The target is the thiamine biosynthesis protein ThiS from Lactobacillaceae: MVIVNGQTETGIVGQTITEFLTQRGAPLENIVVERNGDIVHRADFDVTLVAENDKLELISFVGGG

The starting design is a 92-residue minibinder: GKKYEVYYAEEGGGYLPIIDLEVENKDFTEKELRSELKLVVNFIVYEFIKKNGVSESKKFLEELEKKLEKHLKKFLDTDKVKVEVEIIIFPQ

Computed backbone of the complex, before any changes:
């Protein structure tokens, strides 16, 4: 079971962060992902896999320049 | 250092945390890297304030500085990060 922004998500274990964000239509350019208390580098989105019991916090900041 | 401003408005007022960030051996001239750091700083400050509220107290500022240094050291893979925080509170 994975928790995303305090809500349970199913069926995403084994996806990369990129795959997960793409499927939900998230703007990759303006988003910060914290995984289990650690902020994930954008360069690592393609290689970081969602694991069982992960806690993900996603925040999109609009208005980058 | 580099200064990051995070505006946060609440009922009855607003506040402006000003984050002075110094990172030894980090080049902030690349646009993409600077933009990512700004987002990361904004995220950390937002989460801290959401959880703890905001104040001008020395304790609050020191705790926020420690939180920023801890996370940025991990994010940037360096132990040479120094953070100073000021906050301006705007009454309504």
């Amino acid at each position: 079971m994975v928790i995303v922004n305090g809500q349970t998500e199913t069926g995403i274990v084994g996806q990369t962060i990129t795959e997960f964000l793409t499927q939900r239509g998230a703007p990759l350019e303006n988003i910060v992902v914290e995984r289990n208390g650690d902020i994930v580098h954008r360069a690592d989105f393609d290689v970081t896999l969602v694991a069982e019991n992960d806690k993900l916090e996603l925040i999109s900041f609009v208005g980058g320049g | 250092g580099k200064k990051y401003e995070v505006y946060y408005a609440e009922e009855g007022g607003g506040y402006l945390p000003i984050i002075d960030l110094e990172v030894e051996n980090k080049d902030f001239t690349e646009k993409e890297l600077r933009s990512e750091l700004k987002l990361v700083v904004n995220f950390i400050v937002y989460e801290f304030i959401k959880k703890n509220g905001v104040s001008e107290s020395k304790k609050f500022l020191e705790e926020l500085e420690k939180k920023l240094e801890k996370h940025l050291k991990k994010f940037l893979d360096t132990d040479k990060v120094k953070v100073e925080v000021e906050i301006i509170i705007f009454p309504q």

The site on the target spans strand residues Val32, Glu34, Glu57 and Ile59, helical residues Arg42 and Asp44, and loop residues Glu29, Asn30, Gly37, Asp38, Ile39, His41 and Phe61. Every structure and outcome here is computed, and none is measured. All edits are in the binder, and each variant is compared with its parent, the best design so far.

## Variant 1: Glu36Gly/Val40Tyr/Ile44Thr

These edits sit in helix 1. The starting design cannot be placed reliably on the target, so the old contacts are unknown. The edited binder is predicted to bind less readily. It cannot be placed either, which leaves the decline unexplained.

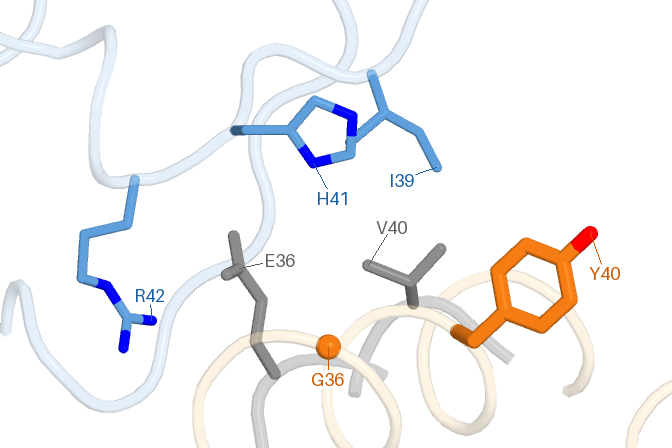
Glu36Gly and Val40Tyr near target Ile39, His41 and Arg42, with old side chains gray, new ones orange and target residues blue. These views use one predicted model apiece and draw its polar contacts as dashes; only those that persist from model to model count as bonds in the text.

## Variant 2: Lys74Phe

Lys74, in helix 2 and also without assignable contacts, becomes phenylalanine. Predicted affinity declines from the parent. A flexible, charged side chain has given way to an aromatic one, but the binding geometry is too uncertain to show why that matters.

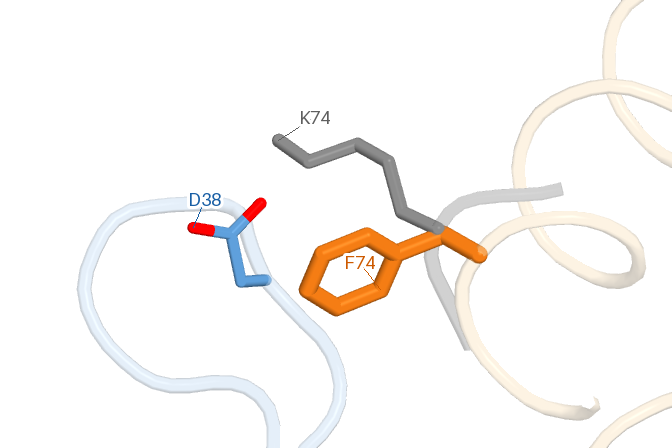
Lys74Phe beside target Asp38.

## Variant 3: His71Gln

Glutamine replaces His71, another helix 2 residue whose partners are unknown. The edit probably improves binding, by the computation, and this variant becomes the parent. The binder now takes a definite position, with Gln71 just grazing target Gly37 and Ile39. Such light contact hardly explains the gain, so the effect may be indirect.

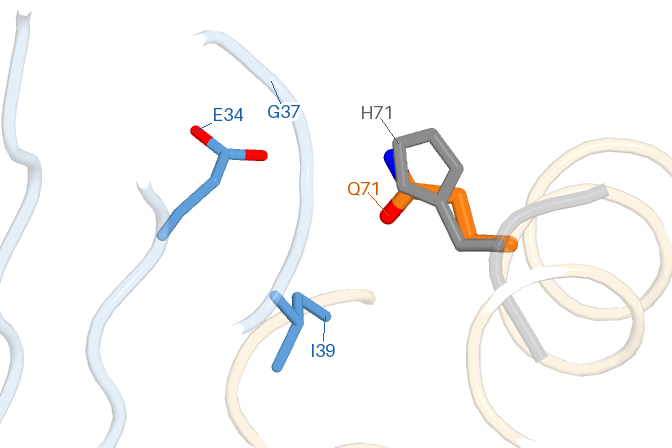
His71Gln with target Glu34, Gly37 and Ile39.

## Variant 4: Glu10Asn/Glu36Asp/Leu39Ser

Loop residue Glu10 has no regular partner. In helix 1, Glu36 lies against target Arg42 and hydrogen-bonds to its backbone, while Leu39 rests on target Asn30 and Phe61. With these edits, predicted affinity falls sharply, and the binder loses its defined position. Aspartate's shorter reach and serine's lack of nonpolar bulk are both plausible causes.

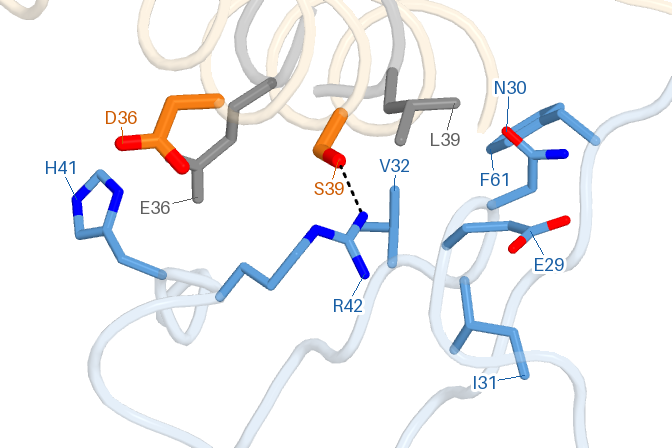
Leu39Ser and Glu36Asp near target Asn30, Arg42 and Phe61.

## Variant 5: Ser35Lys/Asn42Thr

In helix 1, Ser35 makes no lasting contact and Asn42 leans on target Phe61. The pair is predicted to enhance affinity and is carried forward. Lys35 has no steady partner either, and Thr42 keeps the same neighbor.

The changes appear elsewhere. Binder Glu36 trades its backbone hydrogen bond with target Arg42 for a salt bridge, Phe43 reaches target Glu57, and Tyr46 meets target Phe61. The helix may be seated better, though neither edit can be singled out.

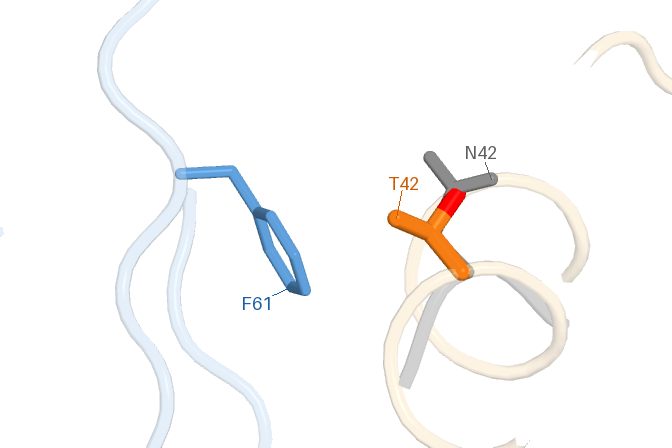
Asn42Thr beside target Phe61.

## Variant 6: Asp27Arg/Phe28Tyr/Thr42Asn

Loop residues Asp27 and Phe28 have no consistent contacts, and Thr42, against target Phe61, reverts to asparagine. The modelled hold on the target is stronger, making this the parent.

Arg27 and Tyr28 both touch and hydrogen-bond to target His41, and Arg27 forms a salt bridge with target Asp44. Asn42 stays on target Phe61. Binder Lys35 now pairs with target Glu29, although it also nears the like-charged target Arg42, against which binder Glu36 loses its packing. The loop's new polar anchor is a likely source of the gain.

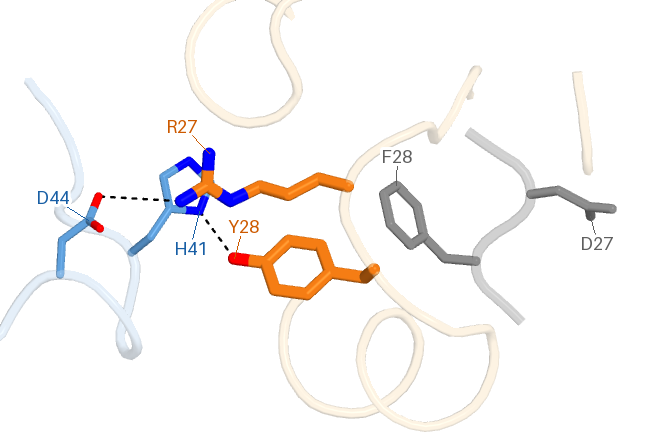
Asp27Arg and Phe28Tyr with target His41 and Asp44, the old binder laid onto the new pose.

## Variant 7: Tyr28Leu/Glu47Tyr

Tyr28 hydrogen-bonds to target His41. Glu47, in helix 1, touches target Ile59 and sits near the negative charge of target Glu57. This binder is expected to bind less readily than its parent.

Leu28 only brushes target His41, while Tyr47 hydrogen-bonds to target Glu57 and lies against it and Ile59. The weakened loop anchor may outweigh those new contacts, or Tyr47 may itself be a poor fit.

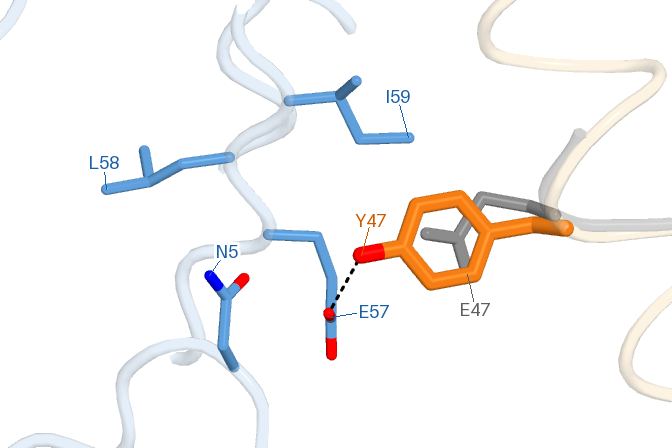
Glu47Tyr near target Glu57 and Ile59.

## Variant 8: Asn42Ile/Phe43Leu/Tyr46Arg

Along helix 1, Asn42 touches target Phe61, Tyr46 touches target Ile59, and Phe43 spreads across target Val32, Glu34, Glu57, Ile59 and Phe61. The combination is computed to reduce affinity greatly, and no reliable placement remains. Leucine probably cannot cover the surface that the Phe43 ring does, though the other edits may share the blame.

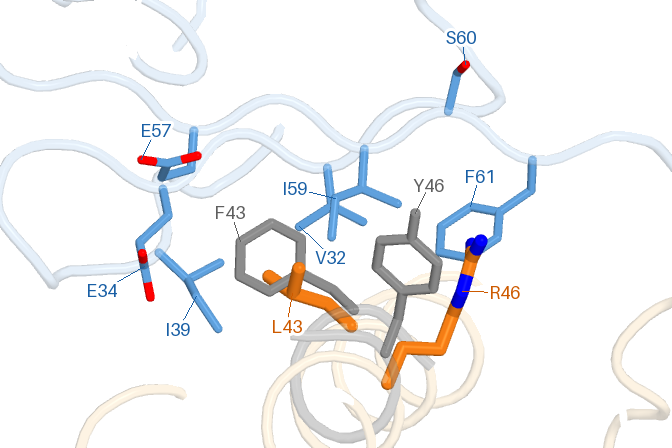
Phe43Leu and Tyr46Arg near target Val32, Glu34, Glu57, Ile59 and Phe61.

## Variant 9: Glu36Gln/Leu39Ile/Asn42Val

Glu36 forms a salt bridge with target Arg42, Leu39 contacts target Asn30 and Phe61, and Asn42 shares that ring. The edits are predicted to be strongly affinity-reducing, and the complex becomes uncertain. Glutamine removes a charge, while isoleucine and valine branch close to the backbone, which changes how they fit in a helix. Any of these modest-looking changes could contribute.

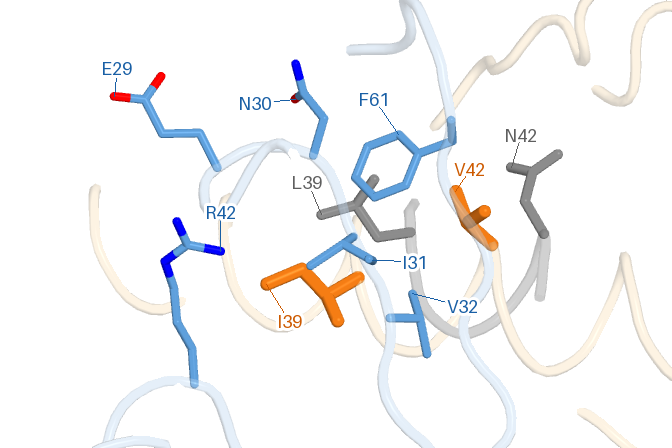
Leu39Ile and Asn42Val near target Asn30, Val32 and Phe61.

## Variant 10: Tyr7Lys/Ala9Lys/Glu47Lys

Tyr7 in strand 1 and Ala9 in the following loop have no steady partners. Glu47 still sits by target Glu57 and Ile59. The predicted hold is stronger, and all three lysines are carried forward.

Lys7 remains unengaged, Lys9 touches target Gly64, and Lys47 forms a salt bridge with target Glu34. Turning repulsion into attraction at this acidic patch is the likeliest reason, although this variant does not isolate it.

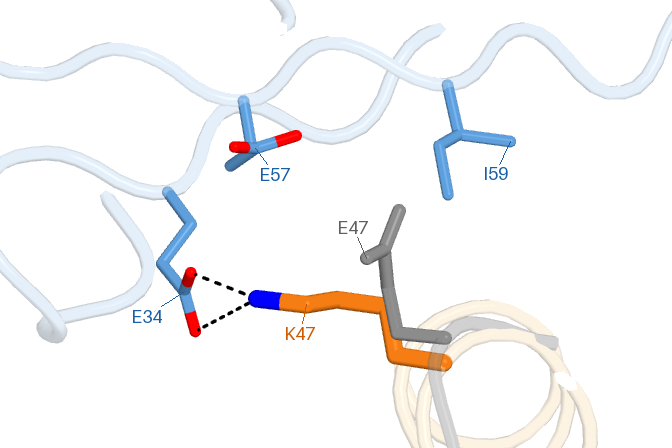
Glu47Lys with target Glu34, Glu57 and Ile59.

## Variant 11: Lys9Asn/Arg27His/Phe75Ser

Lys9 touches target Gly64, and Arg27 engages target His41 and Asp44. Phe75, in helix 2, covers target Ile39 and His41 and makes a backbone hydrogen bond to the latter. The binder is now predicted to bind far less readily, and its position is no longer defined. Losing both the arginine's charge and the phenylalanine's ring plausibly undoes the grip around target His41.

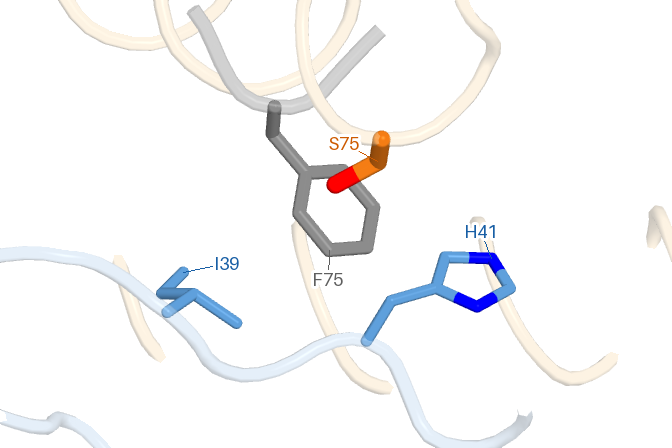
Phe75Ser beside target Ile39 and His41.

## Variant 12: Lys9Phe

Lys9, next to target Gly64, is the only residue changed. Predicted affinity improves over the parent, and the edit is kept. Phe9 rests on target Phe61, which binder helix 1 also contacts. A nonpolar side chain here probably helps bury that ring.

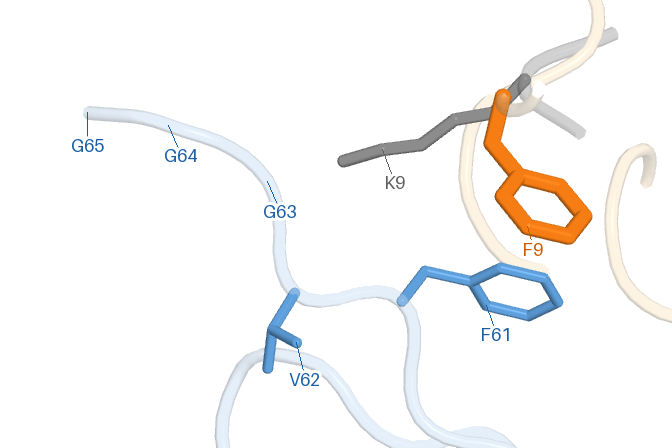
Lys9Phe with target residues Phe61 through Gly65.

## Variant 13: Leu39Phe

Leu39, against target Asn30 and Phe61, takes a larger, aromatic side chain. The prediction is that this probably impairs binding. Phe39 keeps both contacts and adds target Val32, but binder Lys35 loses a hydrogen bond to the backbone of target Glu29. The extra bulk may nudge the helix out of place, so an added contact need not be a gain.

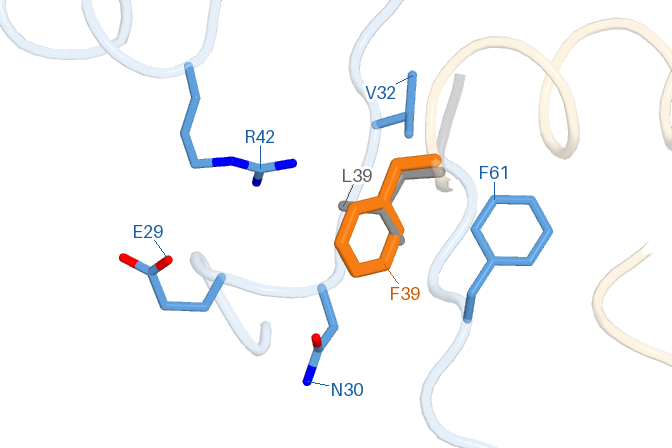
Leu39Phe near target Glu29, Asn30, Val32 and Phe61.

## Variant 14: Val40Glu

Val40, in helix 1, sits against target Ile39. With glutamate there, predicted affinity drops steeply, and the binder has no dependable placement. The likely cost is that of forcing a charge into a nonpolar contact, away from water.

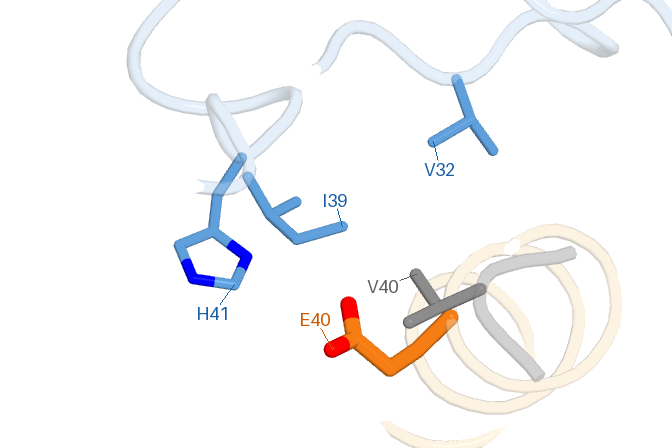
Val40Glu with target Val32, Ile39 and His41.

## Variant 15: Lys47Tyr

Tyrosine replaces Lys47, the salt-bridge partner of target Glu34. The edit is computed to be strongly affinity-reducing. As in variant 7, Tyr47 hydrogen-bonds to target Glu57 and lies against it and Ile59. However, the salt bridge is gone, Phe9 leaves target Phe61, and Arg27 loses its hydrogen bond to target His41. This single edit supports the inference that position 47 benefits from a positive charge.

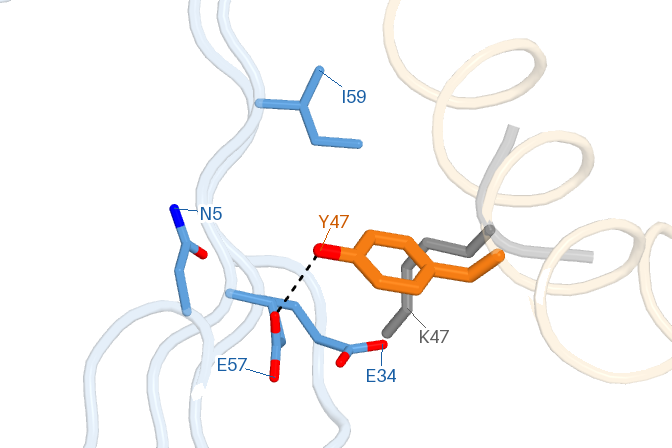
Lys47Tyr near target Glu34, Glu57 and Ile59.

## Variant 16: Phe9Leu

Phe9, resting on target Phe61, becomes leucine. The modelled hold is essentially unchanged, and the parent stays. Leu9 makes the same contact, suggesting that nonpolar bulk matters more here than aromaticity.

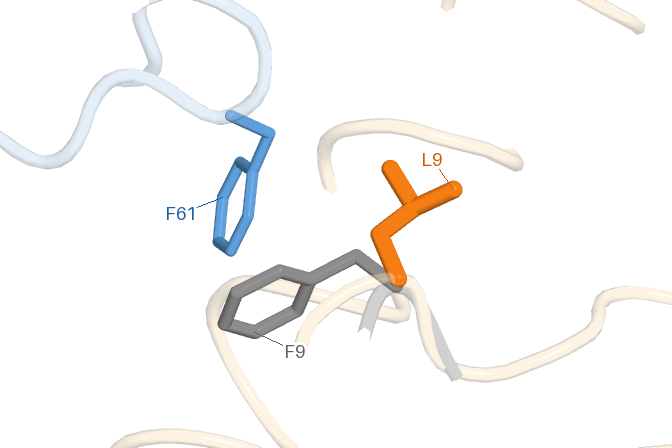
Phe9Leu beside target Phe61.

## The best design and what the target favors

Variant 12 is the best overall, with predicted binding far better than that of the start: GKKYEVKYFEEGGGYLPIIDLEVENKRYTEKELRKELKLVVNFIVYKFIKKNGVSESKKFLEELEKKLEKQLKKFLDTDKVKVEVEIIIFPQ

Relative to the start, it carries Tyr7Lys/Ala9Phe/Asp27Arg/Phe28Tyr/Ser35Lys/Glu47Lys/His71Gln.

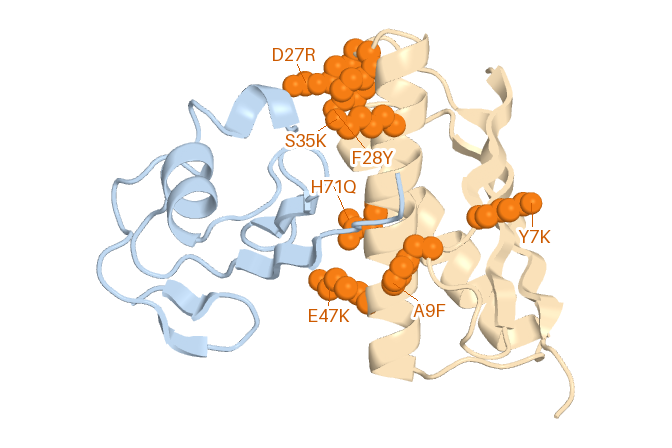
The final complex, with the target pale blue, the binder pale orange and side chains that differ from the start as orange spheres.

The predictions favor a nonpolar center on binder helix 1. Phe43 spans target Val32, Ile39, Ile59 and Phe61, Leu39 fits against target Asn30 and Phe61, Val40 and Ile44 cover target Ile39, and Tyr46 meets target Ile59. Binder Phe75, over target Ile39 and His41, extends this surface, as does phenylalanine or leucine at position 9.

Around that center, they favor complementary polar groups: Lys47 for target Glu34, Arg27 for target Asp44 and His41, Tyr28 for target His41, Glu36 for target Arg42, Lys35 for target Glu29, and Lys74 for target Asp38. Glutamine is preferred to histidine at binder position 71, and both asparagine and threonine appear acceptable at 42.

Single edits predict a cost for glutamate at binder position 40, phenylalanine at 39 or 74, and tyrosine in place of Lys47. Shrinking Leu39, Phe43 or Phe75, altering Glu36, or weakening the Arg27 and Tyr28 anchor also looks unfavorable, though that evidence comes only from combined edits.